The target was a polyketide cyclase from Actinomycetes, or possibly one domain of it. Its binding site was a largely hydrophobic pocket between β-strands and helices, bordered by loops. The starting binder was a 65-residue minibinder with three helices and a short C-terminal tail. All structures and effects on binding were predicted computationally, and none was measured.

Target sequence: MHLFECEAIFEAEPAAVWAVWTDVARWHEWDVSKEIARLDGPFQPGVSGWAKQRGTLGGSFTITVVEAGRRWVTECPMPMGKVIFDHVLEPVAGGRVRVVKKVDVEGGSAPLLRLLAPRMRREITESLAALESQVS

Starting binder sequence: MKAFEDMTMEEFQKLSLEEQRRRLSDLYESVRRRNAARGDGSEEAVLRDYQVAVAKHVARNLPFP

Backbone model:
Amino acid sequence: MHLFECEAIFEAEPAAVWAVWTDVARWHEWDVSKEIARLDGPFQPGVSGWAKQRGTLGGSFTITVVEAGRRWVTECPMPMGKVIFDHVLEPVAGGRVRVVKKVDVEGGSAPLLRLLAPRMRREITESLAALESQVS
Amino acid sequence: MKAFEDMTMEEFQKLSLEEQRRRLSDLYESVRRRNAARGDGSEEAVLRDYQVAVAKHVARNLPFP
Repeated sequence: MHLFECEAIFEAEPAAVWAVWTDVARWHEWDVSKEIARLDGPFQPGVSGWAKQRGTLGGSFTITVVEAGRRWVTECPMPMGKVIFDHVLEPVAGGRVRVVKKVDVEGGSAPLLRLLAPRMRREITESLAALESQVS
Repeated sequence: MKAFEDMTMEEFQKLSLEEQRRRLSDLYESVRRRNAARGDGSEEAVLRDYQVAVAKHVARNLPFP
């Protein structure tokens, strides 16, 4: 089930965005909502990490897809299902990049995540704005 | 036996689906009892408050990677 997506056009090369976005250990340095973030291995499918949004207890995620320079996907557990975060970089005209973050939910508890969608959209929108500041 | 609200999502996901369903059912009944005790025991209020309780716990444990 697709919940929503956020997107923006950055005045930056895709590789510059990729380098910042996938450096998990440094997320807390630029993403104001992130207090802690770590990856427990190399940036590749099957590797797990942990991150803490400000004001929360934090939680684990697992990288499931890496298409270098173009797309990466994570999953987070939830009751009777999972949340999927899909990150896409698409080159566009003029040396720019379209940056997309998609949120999907699978499993019997999927409708419950609609209650969180406004907060998630707000935080992801702010995160993308912060990412843009790092690469422009 | 840990209640849903005392488990991380990683711990909860390790439970069988039947065990997950039972923990969520226990939470629903707990909400129903609390709502009844304060005079707000309509099915609509209980369902809403149950859904909020689940979502709140998920939000406390969900990273946005």

In the starting model, the binder's tail (L62 to P65) occupied the pocket, and helix 3 lay against target L112, L115 and L116. Binder F4 and residues of helices 1 and 2 surrounded the target's P77–G81 segment. Each candidate was made from, and compared with, the best design so far, termed the baseline. Mutations always refer to the binder.

## Candidate 1: L24V

L24V was predicted to weaken affinity for the target. L24, in helix 2, had only grazed target P79 and M80, and valine made no stable contact. Elsewhere, several contacts shifted, and binder Q13 lost its hydrogen bond to the backbone of target G81. The shorter, β-branched side chain may have supported the helix less well. The starting design remained the baseline.

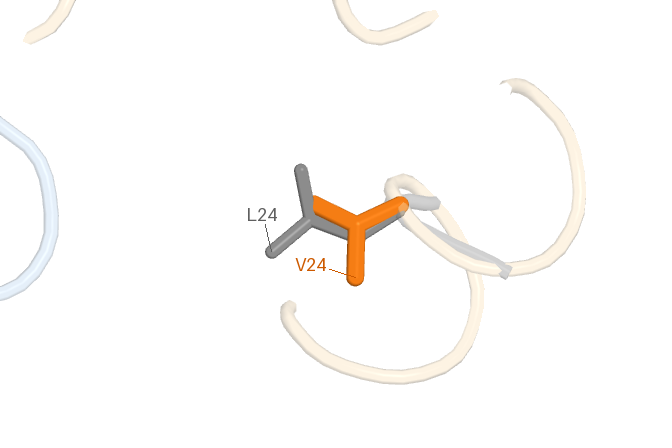
L24V, with the old binder overlaid on the new pose and no target residue near enough to draw; close-ups show old side chains in gray, new ones in orange and target residues in blue. Dashes in these pictures mark polar contacts in a single prediction; the text goes by what most predictions agree on, which may be fewer bonds.

## Candidate 2: M9I/Q13V/Q20I

Variant M9I/Q13V/Q20I was computed to be strongly affinity-lowering, and it could not be placed reliably on the target. Binder M9 had covered target P77, M78 and P79, while Q13 and Q20 had hydrogen-bonded to the backbone of target G81 and M80, respectively. Aliphatic side chains cannot form such bonds, although no single mutation could be blamed. None was retained.

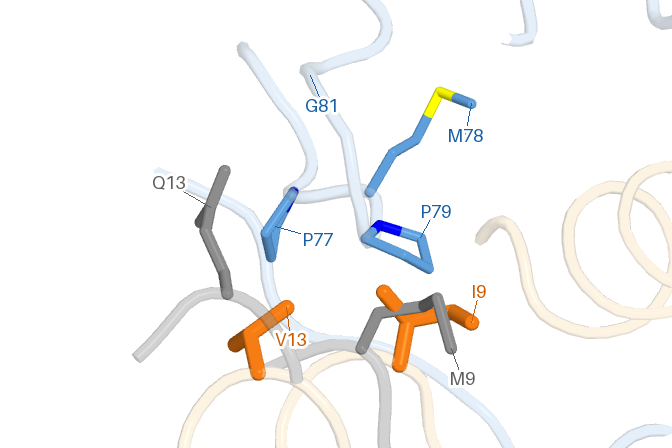
M9I and Q13V with target P77, M78, P79 and G81.

## Candidate 3: L24I

For L24I, the predicted verdict was an impaired binder. Isoleucine rested on target P79 more firmly than leucine had, and binder N61 gained a backbone hydrogen bond with target G59, but the Q13 bond to target G81 was again lost. Like valine, isoleucine is β-branched, which may have suited helix 2 poorly. The mutation was dropped.

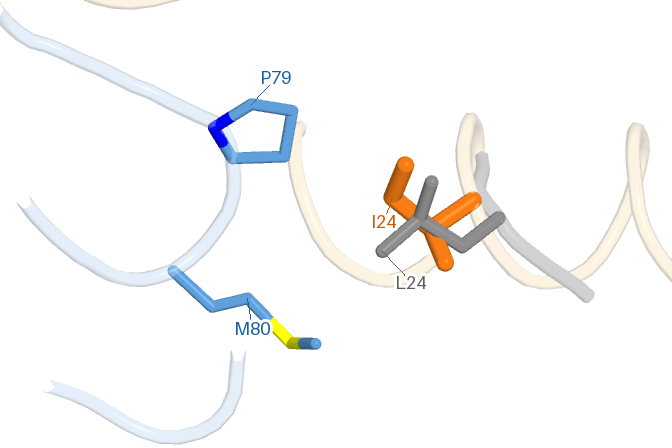
L24I with target P79 and M80.

## Candidate 4: F4I

The F4I mutant was expected to bind far less avidly than the baseline. F4, in the N-terminal loop, had lain against target P79, whereas the mutant yielded no trustworthy binding mode. Aromatic rings stack well on proline, and isoleucine presumably replaced that flat surface poorly. F4 was kept.

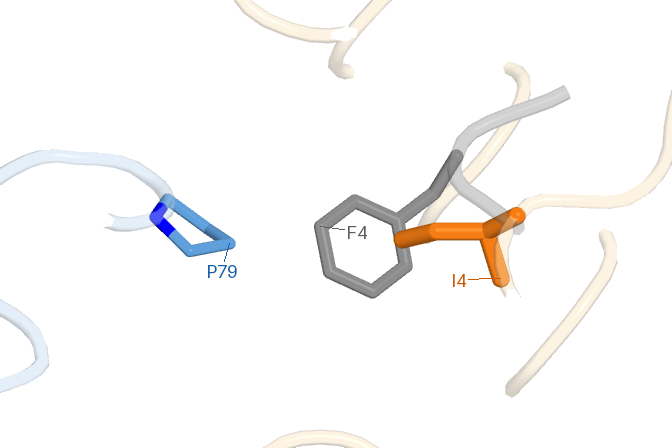
F4I with target P79.

## Candidate 5: N61Q

In terms of predicted binding, N61Q made the binder superior to the baseline. N61, at the end of helix 3, had only brushed target G58 and G59. Glutamine, longer by a methylene, reached target L57, and its backbone hydrogen-bonded with target G59. Binder L17 and F64 also picked up target M80 and I124, respectively, while L62 left target C76. The gain may have reflected this wider resettling as much as the glutamine itself. This candidate became the baseline.

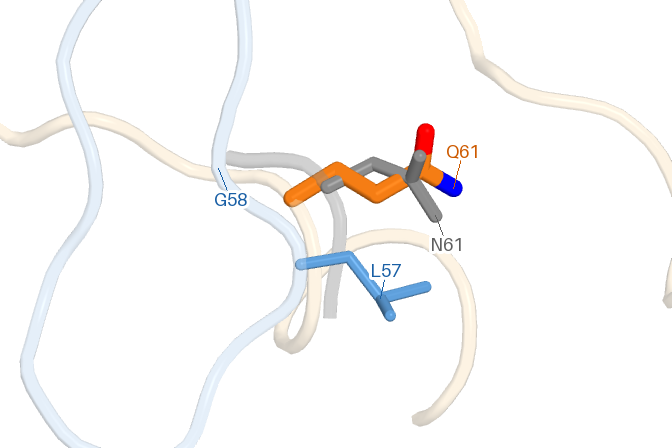
N61Q with target L57 and G58.

## Candidate 6: M9I

M9I alone weakened the modelled affinity. Isoleucine touched target P77, M78 and P79 just as methionine had, so the contacts did not explain the decline. Flexible, unbranched methionine may have fitted this surface, or helix 1, more comfortably. M9 was retained.

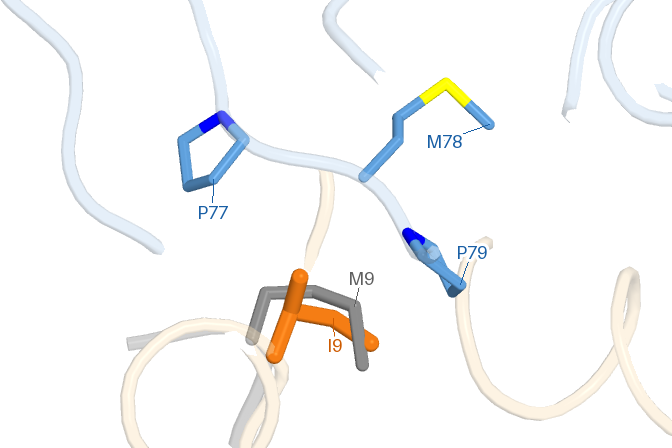
M9I with target P77, M78 and P79.

## Candidate 7: E10M/R60I/F64W

Variant E10M/R60I/F64W was classed as affinity-lowering in the prediction. In helix 1, M10 still touched target S60 but lacked the glutamate's hydrogen bond to it. In helix 3, I60 added contact with target T56 but lost the backbone bond with target G58. In the pocket, W64 traded target I124 for R119 and gained hydrogen bonds to target E123 and K101. The losses may have outweighed these gains, but the mutations' effects could not be separated. None was carried forward.

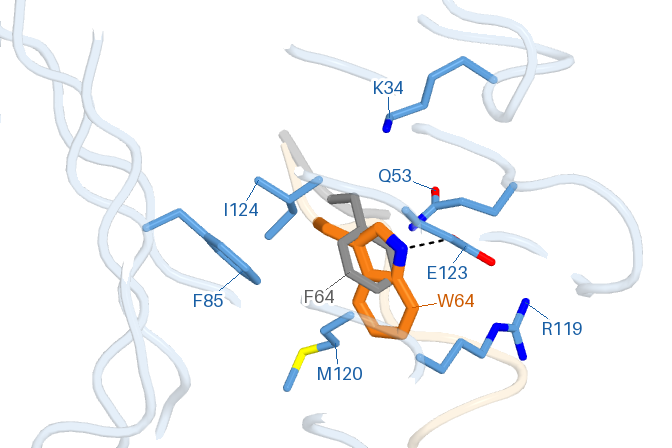
F64W with target K34, Q53, F85, R119, M120, E123 and I124.

## Candidate 8: V52T

The computed verdict on V52T was an equivalent binder. Valine and the similarly shaped threonine both merely skimmed target L115 from helix 3, suggesting that a hydroxyl mattered little at this peripheral position. The baseline was unchanged.

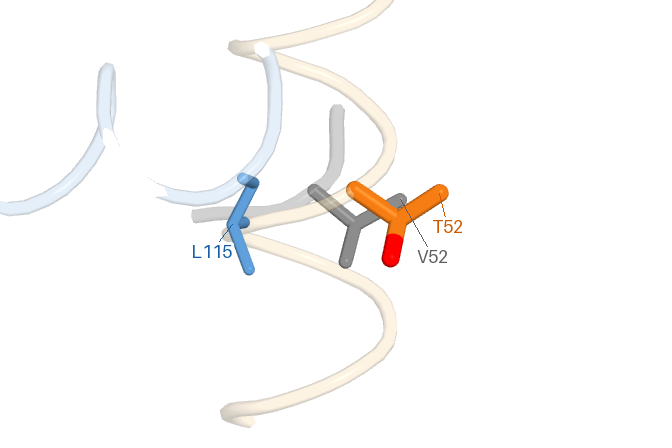
V52T with target L115.

## Candidate 9: P65W

The P65W mutant was predicted to bind much less avidly than the baseline, and its position on the target was left uncertain. The terminal proline had nestled among target W27, F61, T74, C76 and F85, with its backbone hydrogen-bonded to target H87 and K101. Tryptophan was probably too bulky for this enclosed space. P65 was kept.

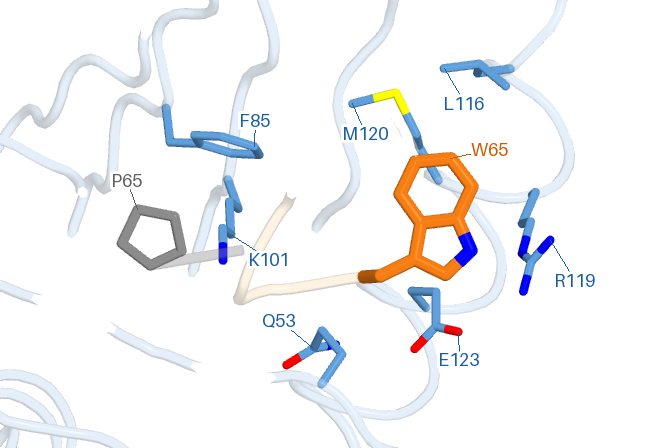
P65W overlaid on the earlier design's pose, with target Q53, F85, K101, L116, R119, M120 and E123.

## Candidate 10: L24I

On the N61Q background, L24I presumably made the binder inferior to the baseline in affinity, as predicted before. Isoleucine now only grazed target M80, and binder L17 lost its contact with that residue. Since the mutation fared poorly with or without closer contact to target P79, an indirect effect on helix 2 seemed likely. It was discarded.

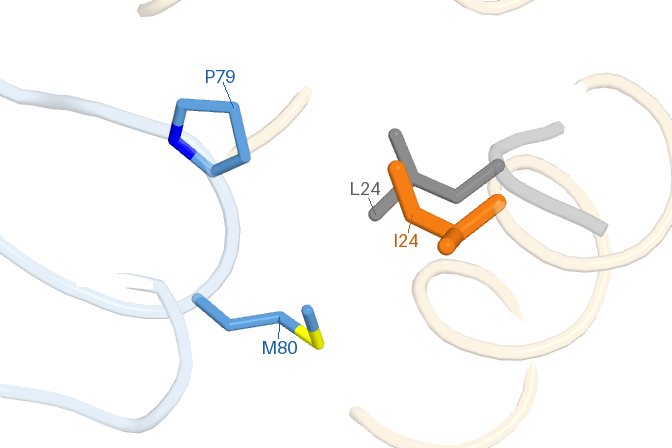
L24I with target P79 and M80.

## Candidate 11: F64Y

F64Y left the predicted affinity essentially as it was. Tyrosine preserved the contacts with target Q53, F85, M120 and E123 and the backbone bond to target K34. It added a backbone bond to target K101 but lost target I124, and binder P63 lost its own bond to target K34. The pocket appeared to accept the hydroxyl without net benefit, and F64 stayed.

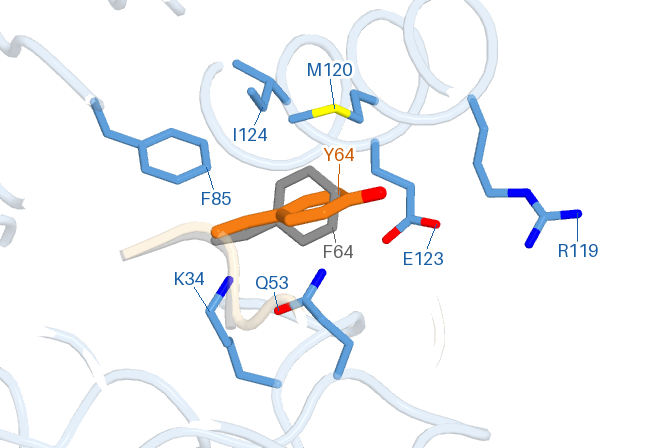
F64Y with target K34, Q53, F85, R119, M120, E123 and I124.

## Candidate 12: R21V

Variant R21V was modelled as affinity-lowering. R21, in helix 2, had lain against target M80, which valine scarcely reached, and neighboring binder Q20 lost its hydrogen bond to the M80 backbone. Arginine's long aliphatic stem probably offered a surface that valine was too short to supply. R21 was retained.

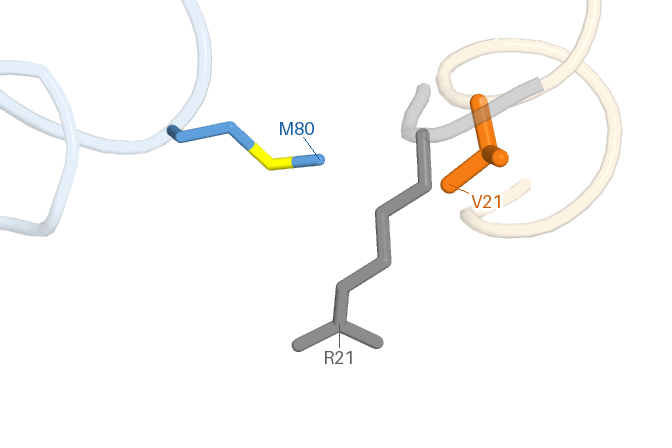
R21V with target M80.

## Candidate 13: F4T

The prediction for F4T was an impaired binder. Small, polar threonine did not maintain the phenylalanine's contact with target P79. Among distant shifts, binder Q61 lost target L57, and P63 lost both target F61 and its bond to target K34. As with isoleucine, removing the aromatic ring appeared costly, and the baseline stood.

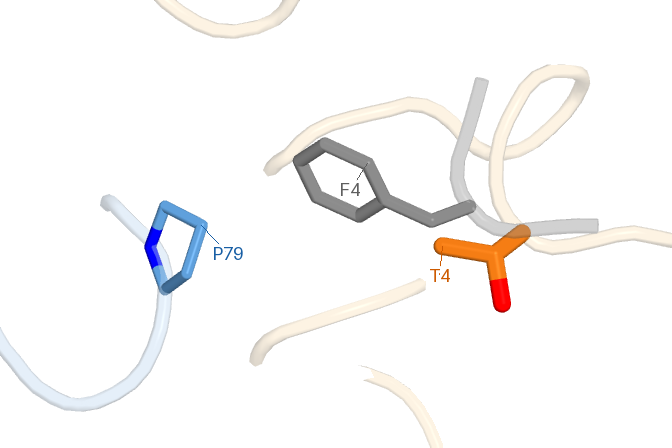
F4T with target P79.

## Candidate 14: A59Y

The A59Y mutant was expected to bind more avidly than the baseline. From helix 3, alanine had reached only target L116, whereas tyrosine kept that contact and extended to target R119 and M120. The ring presumably covered nonpolar surface on the target helix, including the arginine's stem, that a methyl group had left unused. A59Y joined N61Q in the new baseline.

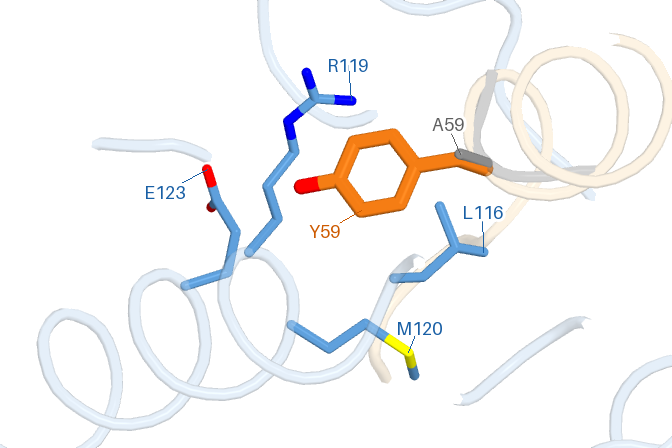
A59Y with target L116, R119, M120 and E123.

## Candidate 15: F12L/R60K/Q61N

In terms of computed affinity, F12L/R60K/Q61N made the binder superior to the baseline. L12, in helix 1, kept the contact with target P79, and K60 preserved both the contact with target L57 and the backbone bonds with target L57 and G58. The restored N61 only brushed target L57–G59, and binder Q13 lost its bond to target G81. These contacts did not account for the gain, nor could any one mutation be credited. All three were carried forward, undoing N61Q.

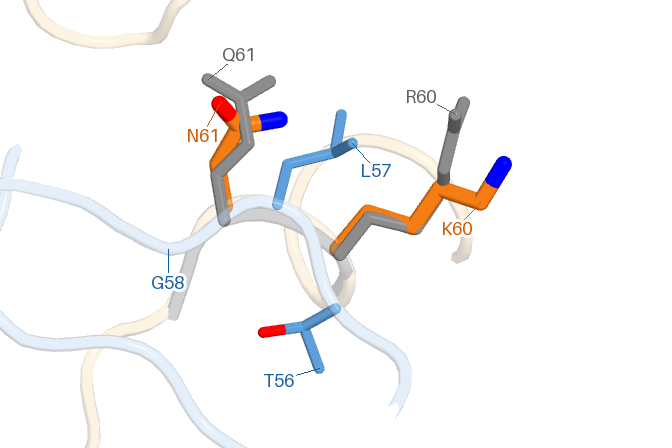
R60K and Q61N with target T56, L57 and G58.

## Candidate 16: F4I

On this background, F4I again weakened predicted affinity, though less severely than in candidate 4. Isoleucine held on to target P79, and binder L12 and V58 gained contact with target M78, but K60 lost its backbone bond with target G58. Merely touching the proline thus seemed insufficient to replace the aromatic ring. F4 was kept.

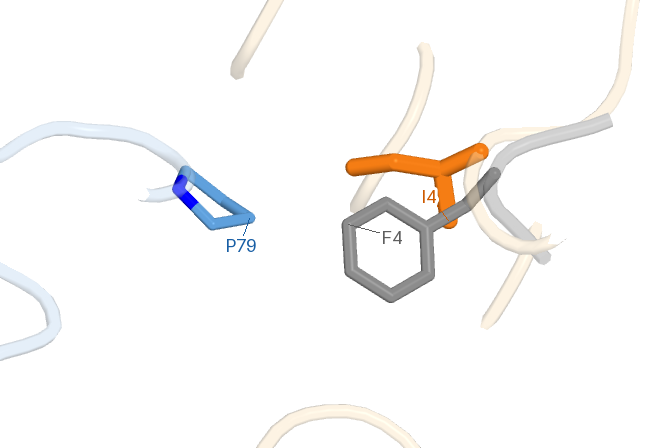
F4I with target P79.

## Candidate 17: Q20F/L24A/P63N

Variant Q20F/L24A/P63N was predicted to be strongly affinity-lowering, and no dependable complex emerged. Q20F removed the amide that had bonded to the target M80 backbone, and L24A truncated a leucine already sensitive to substitution. P63N replaced a rigid ring seated against target A51, G59, F61 and C76 with a flexible, polar residue. Any of these could have contributed, and none was adopted.

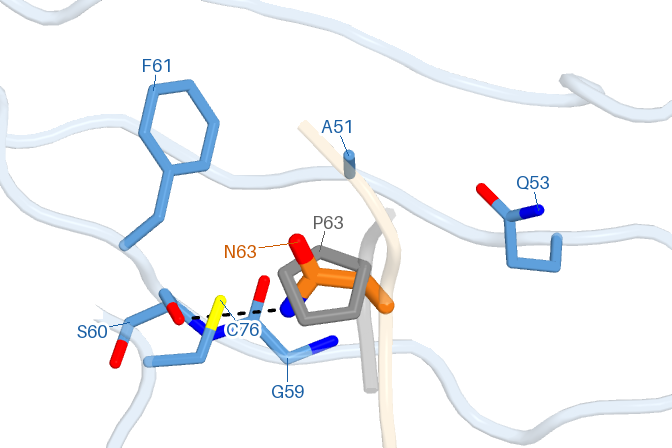
P63N with target A51, Q53, G59, S60, F61 and C76.

## Candidate 18: L62M

For L62M, the modelled verdict was an equivalent binder. In the tail, methionine kept the leucine's contact with target M120 and exchanged target V83 for F85. Binder F64 in turn lost target F85, while V58 gained target L116. Hydrophobic contact was apparently redistributed without net gain, and L62 was retained.

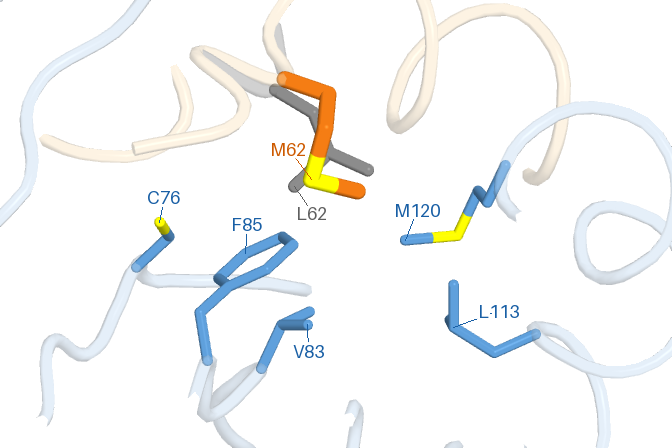
L62M with target C76, V83, F85, L113 and M120.

## Final design and target preferences

The best design overall was candidate 15, which differed from the start by F12L/A59Y/R60K. It was predicted to bind far better than the starting design, with a confidently modelled interface.

Final binder sequence: MKAFEDMTMEELQKLSLEEQRRRLSDLYESVRRRNAARGDGSEEAVLRDYQVAVAKHVYKNLPFP

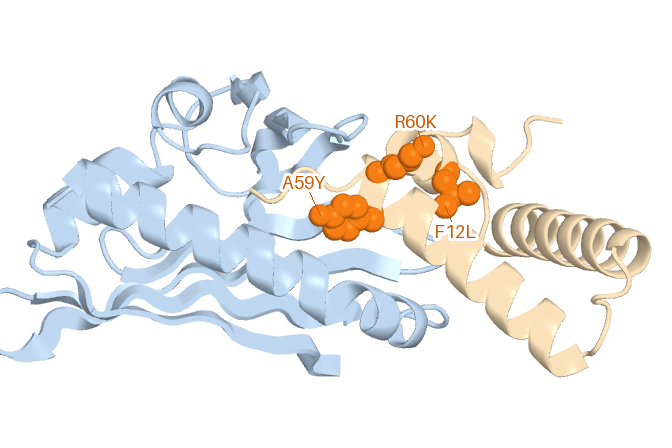
The whole final complex, with the target in pale blue, the binder in pale orange and side chains that differ from the start as orange spheres.

The predictions favored a hydrophobic tail in the target's pocket, with its backbone bonded to target K34, H87 and K101. Binder position 62 accepted leucine or methionine, position 64 accepted phenylalanine or tyrosine, and prolines were retained at 63 and 65. On helix 3, tyrosine was preferred to alanine at 59, where it spanned target L116, R119 and M120, while lysine or arginine at 60 lay against target L57 and paired its backbone with the target's. Position 61 showed no settled preference between asparagine and glutamine.

Around target P77–M80, the models favored an aromatic ring at binder position 4, methionine at 9, a long side chain at 21 and leucine at 24. The hydrogen-bonding E10 and Q20 were also retained, although they were changed only in combination with other residues. The predictions argued against a bulky residue at 65 and against β-branched residues at 4, 9, 21 and 24, even where these preserved contact with the target.